# Side-chain swaps in a minibinder against a WXG100 protein

The target is a WXG100 family type VII secretion target from Micromonosporaceae.

Target sequence: MGDFNYNSPQVIRAATDAIRKESKKWYRLSDRMERIHQTTSSLTLELTAFMVVDPATGQIGAADLKSAYEQVHDKLTMLFKQATTEFELFGDALRRAADAYERSDANSAINLNEIWTGK

Starting binder: MNLLEMTEAFLETTPLTDTQKSFVRHVARQLHKHLEKDGIDVDDDDIEIAVQIIVRSVVEVTQPN

Predicted complex (target, then binder):
């Protein structure tokens, strides 16, 4: 009698709605990460932003800095692309879980009856 | 909080070398500038993820070994 009224189909539908909202949040995160990923192609090394300059060999320092920056840029680009993919996959998983939950509402109602009748 | 502000807050509490901090600041400034230029709307969750990715990219490339 007590908690059953608040754990009824209304709670299950609210949980499904919450899962779908969370899925949409991950898709939006993925979309924004993809826009950031696209923006990374516009990032360039501006040497004036760095204060590490060897006055005796400044051009050699600049070449080393350029190489390090290119490696950072490659890694950054890769990580934003990976985040885009992983967030999309996570959104997909939540979406499929909500879809399966709705289908199994009918199956879960049947299975819940079997569980209840068994115990 | 914007990307630059969150980056500085993170750098104040994170043990990085001066070179690593310079790289992080440069990348954060560049990314912030281009996000604003392109009108890309980012929220606090996006900014937290971006800071972590920037720091991770710099640390992984600039670690000795």
């Amino acid at each position: 009698m007590g908690d059953f009224n608040y754990n009824s189909p209304q709670v299950i539908r609210a949980a499904t709605d919450a899962i779908r909202k969370e899925s949409k949040k991950w898709y939006r995160l993925s979309d924004r990460m993809e826009r950031i990923h696209q923006t990374t192609s516009s990032l360039t090394l501006e040497l004036t932003a760095f204060m590490v300059v060897d006055p005796a060999t400044g051009q050699i320092g600049a070449a080393d800095l350029k190489s390090a920056y290119e490696q950072v840029h490659d890694k950054l680009t890769m990580l934003f692309k990976q985040a885009t993919t992983e967030f999309e996959l996570f959104g997909d998983a939540l979406r499929r879980a909500a879809d399966a939950y709705e289908r199994s509402d009918a199956n879960s109602a049947i299975n819940l009856n079997e569980i209840w009748t068994g115990k | 909080m914007n990307l630059l502000e969150m980056t500085e807050a993170f750098l104040e509490t994170t043990p990085l070398t001066d070179t690593q901090k310079s790289f992080v600041r440069h990348v954060a400034r560049q990314l912030h500038k281009h996000l604003e230029k392109d009108g890309i709307d980012v929220d606090d969750d996006d900014i937290e993820i971006a800071v972590q990715i920037i720091v991770r990219s710099v640390v992984e490339v600039t670690q000795p070994n």

Nothing here was measured: all structures and effects on binding are a model's predictions.

## Leu31Arg

Can arginine replace Leu31 in the binder's second helix? Leu31Arg ranks far worse than the reference, meaning the best design so far, here the starting one. Leucine lies against target Ile36 and Phe80, while the variant has no reliable bound position. Burying a charge in this oily patch is probably costly.

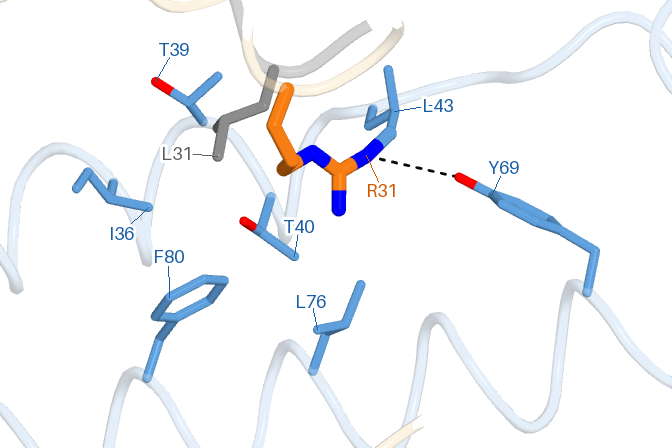
Leu31Arg near target Ile36 and Phe80, with the old side chain gray, the new one orange and target residues blue. Throughout, dashed lines are the polar contacts of just the one model drawn; a bond that most other predictions lack is treated as absent in the text.

## Ile40Gln

What does glutamine do in the loop after binder helix 2? Ile40Gln is predicted to bind worse. Isoleucine rests on target Arg35, perhaps along its hydrocarbon stem, which would suit a polar amide less well. The model cannot place the variant with confidence.

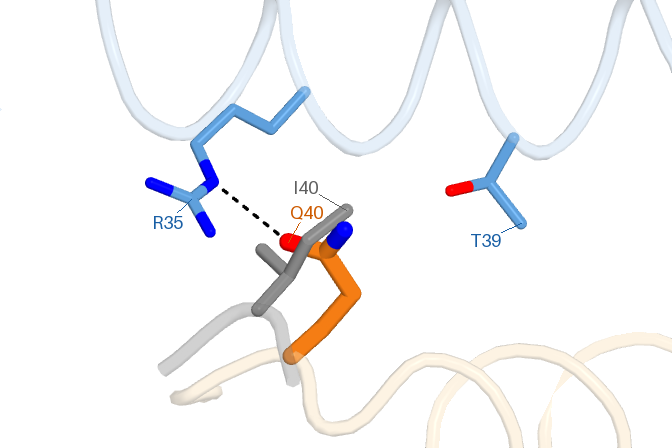
Ile40Gln beside target Arg35 and Thr39.

## Ile49Tyr/Ser57Tyr

How do two tyrosines fare in binder helix 3? The calculation strongly disfavors Ile49Tyr/Ser57Tyr. In the reference, Ile49 meets target Met33 and Phe87, while Ser57 sits against target Lys75 and Leu76, hydrogen-bonding to the latter's backbone. The variant's placement is uncertain, and either ring may be too bulky.

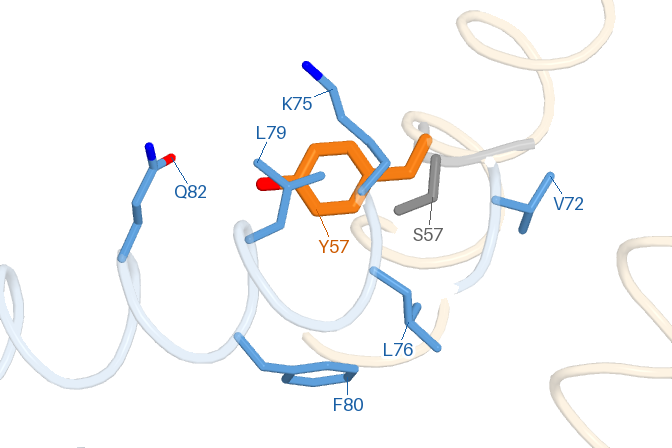
Ser57Tyr near target Lys75 and Leu76, with the variant overlaid on the earlier design's pose.

## Lys33Leu/Leu35Gln

What if helix 2 gains one leucine and loses another? Lys33Leu/Leu35Gln is a much poorer predicted binder, with no dependable docking. Lys33 has no lasting target contact, whereas Leu35 touches target Ile36. Losing that nonpolar contact is a plausible cause, though this variant cannot separate the swaps.

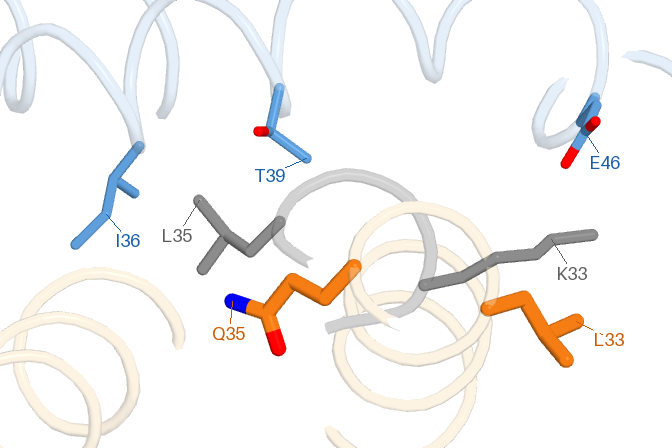
Lys33Leu/Leu35Gln with target Ile36, Thr39 and Glu46.

## His34Lys

Does lysine suit position 34 of helix 2? His34Lys ranks better and becomes the reference. Both side chains lie against target Thr39, Ser42 and Leu43, but histidine's hydrogen bond to the Ser42 backbone gives way to one between lysine and that serine. A flexible chain may fit this partly polar spot more easily.

Other contacts shift too: binder Phe23 trades target Leu65 for Val72, and binder Gln30 moves its backbone hydrogen bond from target Thr44 to Glu46.

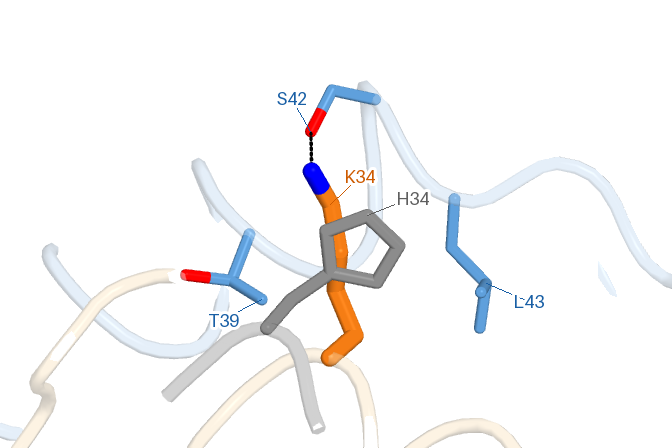
His34Lys beside target Thr39, Ser42 and Leu43.

## Lys34Tyr/Leu35Ser

What about a ring at 34 with a small polar neighbor? By the model, Lys34Tyr/Leu35Ser is far less likely to bind. It replaces both the lysine bonded to target Ser42 and the leucine now touching target Thr39. No convincing complex emerges, and either loss could be responsible.

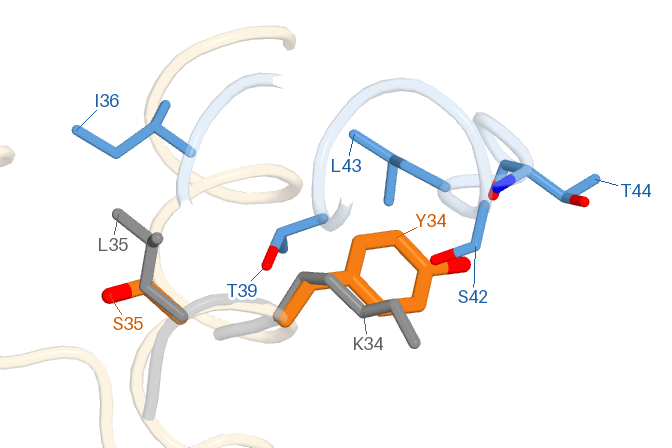
Lys34Tyr/Leu35Ser near target Thr39, Ser42 and Leu43, superimposed on the earlier design's pose.

## Ser57Glu

Can position 57 of helix 3 carry an acid? Ser57Glu is predicted to bind far worse. Serine fits against target Lys75 and Leu76. Glutamate could in principle pair with that lysine, but the variant finds no settled position, suggesting that its length or charge is hard to accommodate.

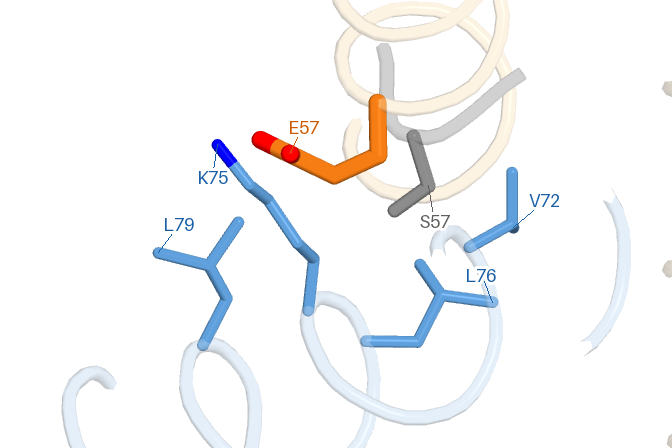
Ser57Glu among target Val72, Lys75, Leu76 and Leu79.

## Leu31Arg with Lys34 present

Does arginine at 31 behave differently in the current reference? Leu31Arg again ranks far worse. Here leucine contacts target Leu43 and Phe80, and replacing it leaves the docking uncertain once more. The repeat supports a need for a nonpolar side chain.

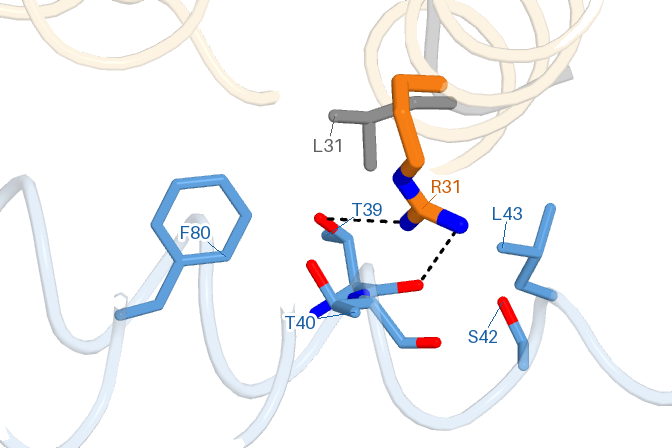
Leu31Arg near target Thr39, Leu43 and Phe80.

## Gln30Glu/Lys34Trp

How does helix 2 respond to an acid and a large ring? Gln30Glu/Lys34Trp is heavily disfavored by the calculation, which yields no trustworthy complex. Gln30 touches target Leu45 and hydrogen-bonds to the Glu46 backbone, so a glutamate there might be repelled by Glu46. Tryptophan, meanwhile, removes the amine that bonds to target Ser42. Either could explain the drop.

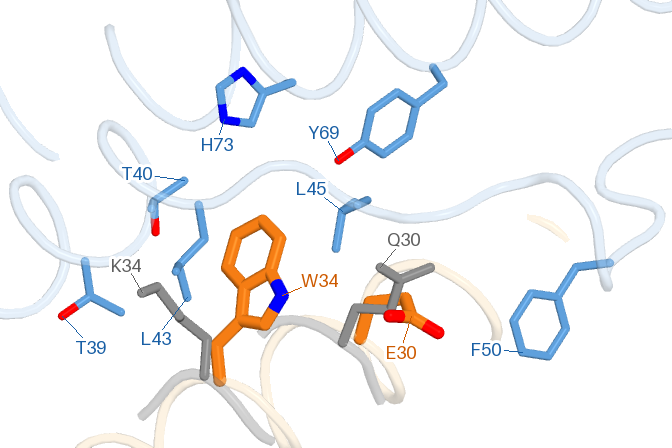
Gln30Glu/Lys34Trp with target Thr39, Leu43 and Leu45.

## Phe23Met

What happens when methionine replaces the ring at 23, earlier in helix 2? Phe23Met is a better predicted binder and joins Lys34 in the reference. Phenylalanine touches target Phe50, Ala68, Tyr69 and Val72. Methionine keeps only Tyr69, but binder Val27 gains contact with target Leu45 and Tyr69. The slimmer chain may let the next helical turn settle closer.

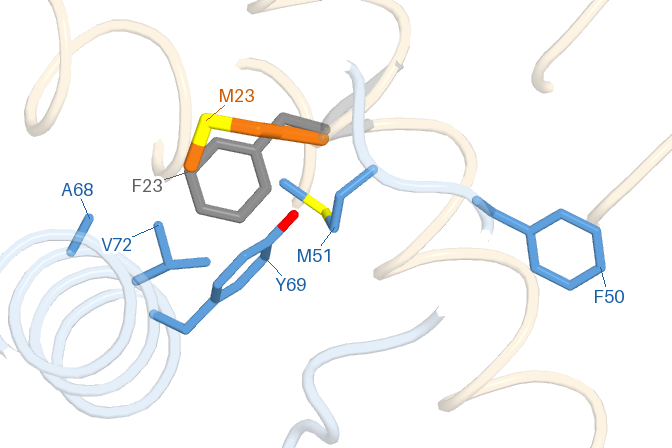
Phe23Met near target Phe50, Ala68, Tyr69 and Val72.

## Ile53Trp/Arg56Trp

Do two tryptophans suit helix 3? Ile53Trp/Arg56Trp ranks far worse. In the reference, Ile53 nestles among target Leu76, Leu79 and Phe80, and Arg56 leans on Leu79.

The variant docks differently, with Trp53 reaching target residues including Thr40, Leu43 and Tyr69, and Trp56 meeting Val72, Lys75 and Leu76. The rings probably do not fit the original arrangement.

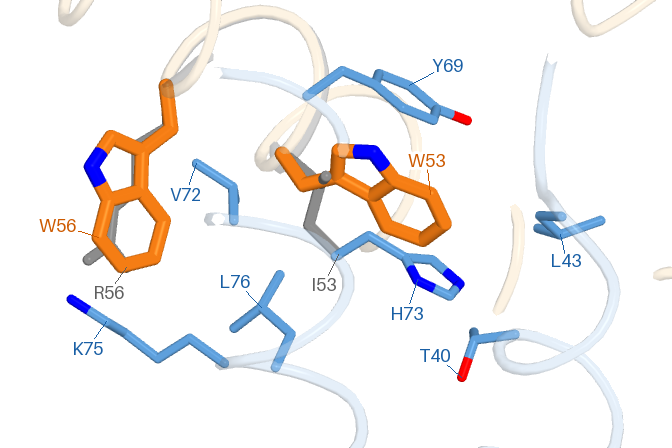
Ile53Trp/Arg56Trp near target Tyr69, Val72 and Leu76, with the old binder overlaid on the new pose.

## Ile53Met

And methionine at 53? Ile53Met ranks about the same, so the reference keeps isoleucine. Methionine holds target Leu79 and Phe80 but gives up Leu76, and binder His26 loses target Thr48. The site appears to tolerate another hydrophobic chain of similar size.

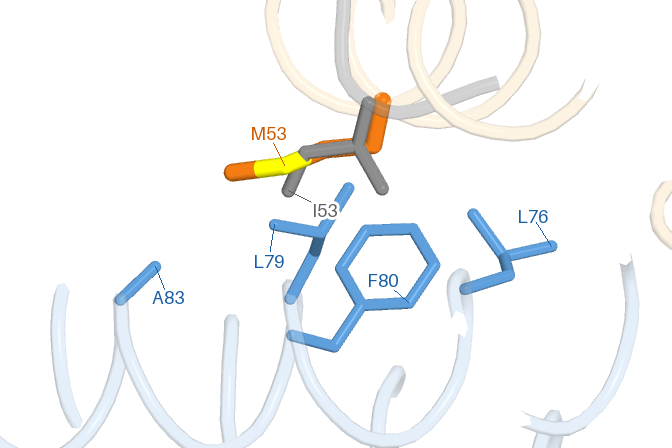
Ile53Met among target Leu76, Leu79, Phe80 and Ala83.

## Ser57Ile

Does a nonpolar residue suit position 57? The model makes Ser57Ile much less likely to bind and cannot dock it reliably. Isoleucine adds branched bulk beside target Lys75 and Leu76 and has no hydroxyl to offer the Leu76 backbone. Since glutamate also fares badly, small size or that hydrogen bond probably matters.

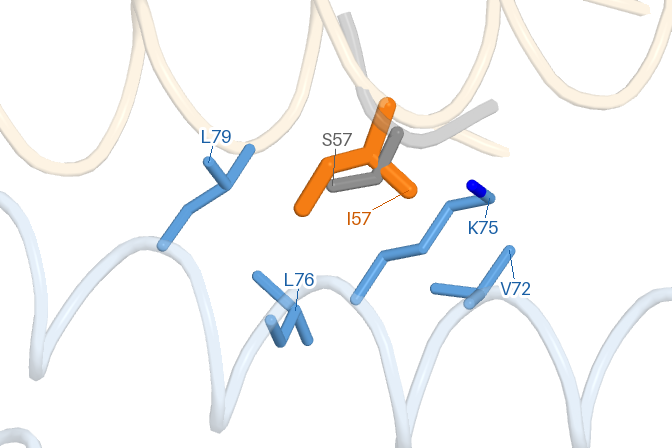
Ser57Ile beside target Lys75, Leu76 and Leu79.

## Leu35Gln

What does glutamine at 35 do alone? Leu35Gln is predicted to bind worse. Leucine's contact with target Thr39 gives way to a faint brush with Leu43, and binder Ser57 loses its bond to the target Leu76 backbone. This swap may therefore explain part of the larger drop with Lys33Leu/Leu35Gln, although the reference has since changed.

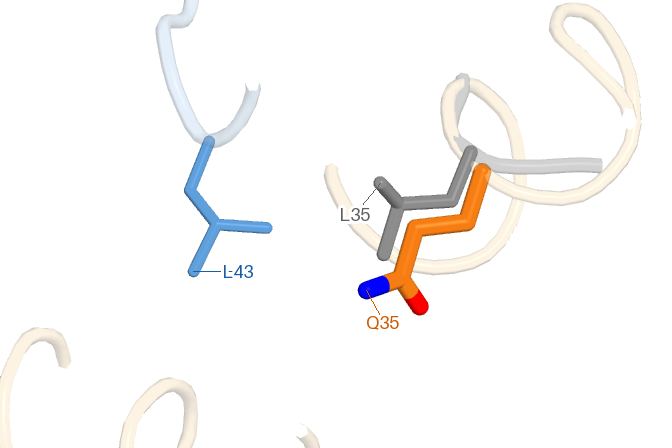
Leu35Gln near target Leu43, with the old binder superimposed on the new pose.

## Val27Phe/Gln30Tyr

How do aromatic rings fare midway along helix 2? Val27Phe/Gln30Tyr is a far poorer predicted binder. Both original residues touch target Leu45, and neither replacement does. Phe27 keeps target Tyr69 and adds Leu47, Val72, His73 and Leu76, while Tyr30 meets target Leu43 and hydrogen-bonds to Glu46.

However, binder His26 loses its bond to the target Glu46 backbone, and binder Leu31 shifts from target Leu43 to Ile36. The new contacts may come at the expense of their neighbors' fit.

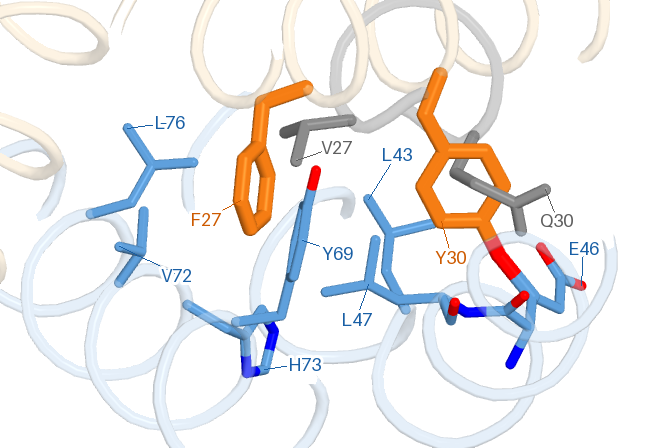
Val27Phe/Gln30Tyr with target Leu43, Glu46, Tyr69 and Leu76.

## Asp43Asn/Ala50Ile

What follows from neutralizing a loop acid and enlarging a helix 3 alanine? Asp43Asn/Ala50Ile is favored by the calculation, and both swaps enter the reference. Asp43's salt bridge to target Arg32 dwindles to a glancing contact, while Ile50 keeps alanine's contact with target Phe80 and also reaches Ile36. Fuller hydrophobic packing may outweigh the lost bridge, but neither swap is tested alone.

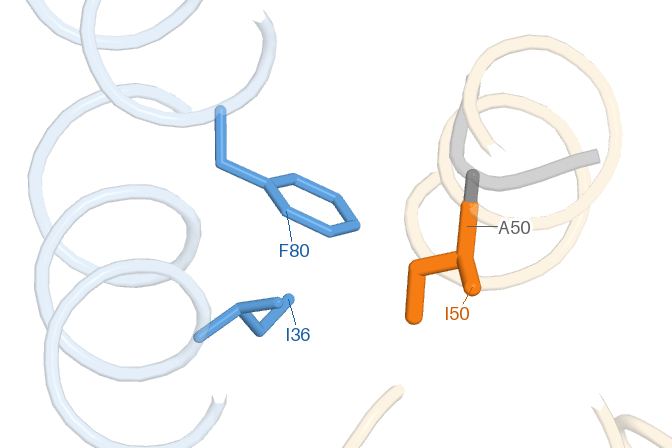
Ala50Ile beside target Ile36 and Phe80.

## Asp38Glu/Val61Ile

Does an extra carbon at each of 38 and 61 matter? Asp38Glu/Val61Ile is predicted to bind about as well, and the reference stands. In helix 2, Glu38 retains the hydrogen bond to target Thr39 and adds packing there. In helix 3, Ile61 keeps target Gln71 and Val72 but loses Ala68. The effects may be small or may cancel.

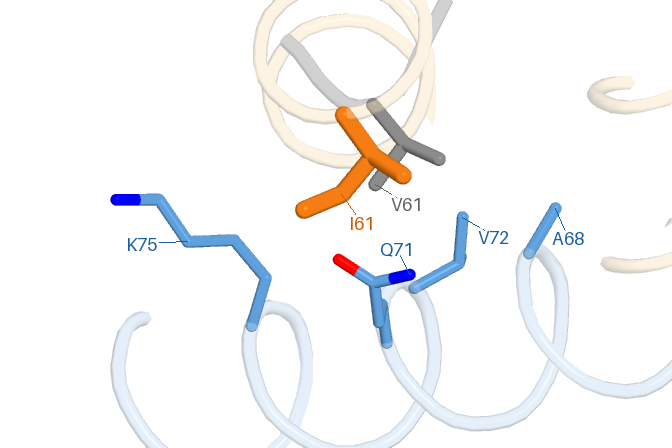
Val61Ile near target Ala68, Gln71 and Val72.

## Phe23Met/His34Lys/Asp43Asn/Ala50Ile

The best design overall carries these four swaps. It ranks far better than the start, and its interface is predicted with confidence.

Final binder: MNLLEMTEAFLETTPLTDTQKSMVRHVARQLHKKLEKDGIDVNDDDIEIIVQIIVRSVVEVTQPN

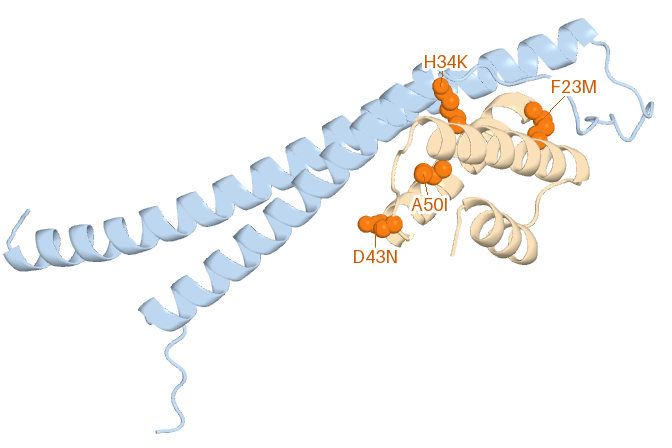
The final complex, with the target pale blue, the binder pale orange and side chains that differ from the start as orange spheres.

## What this target wants from a binder

The predictions favor medium-sized hydrophobic side chains at binder positions 31, 50 and 53, gathered around target Phe80, with Ile49 nearby against target Met33 and Phe87. Binder Leu35 and Ile40 are both preferred to glutamine. Against target Tyr69, the favored arrangement is flexible Met23 alongside compact Val27.

Among polar contacts, the model favors binder Lys34 at target Ser42 and small Ser57 at the target Leu76 backbone. The best design also keeps His26 and Gln30 bonded to the target Glu46 backbone. Its salt bridges, from Asp46 to target Arg32 and from Glu60 to target Lys75, remain untested by swaps.

The predictions argue against arginine at binder position 31 and larger residues at 57. Every variant that adds aromatic rings ranks far worse, though each carries two swaps. On this surface, the model appears to reward a close fit more than added bulk.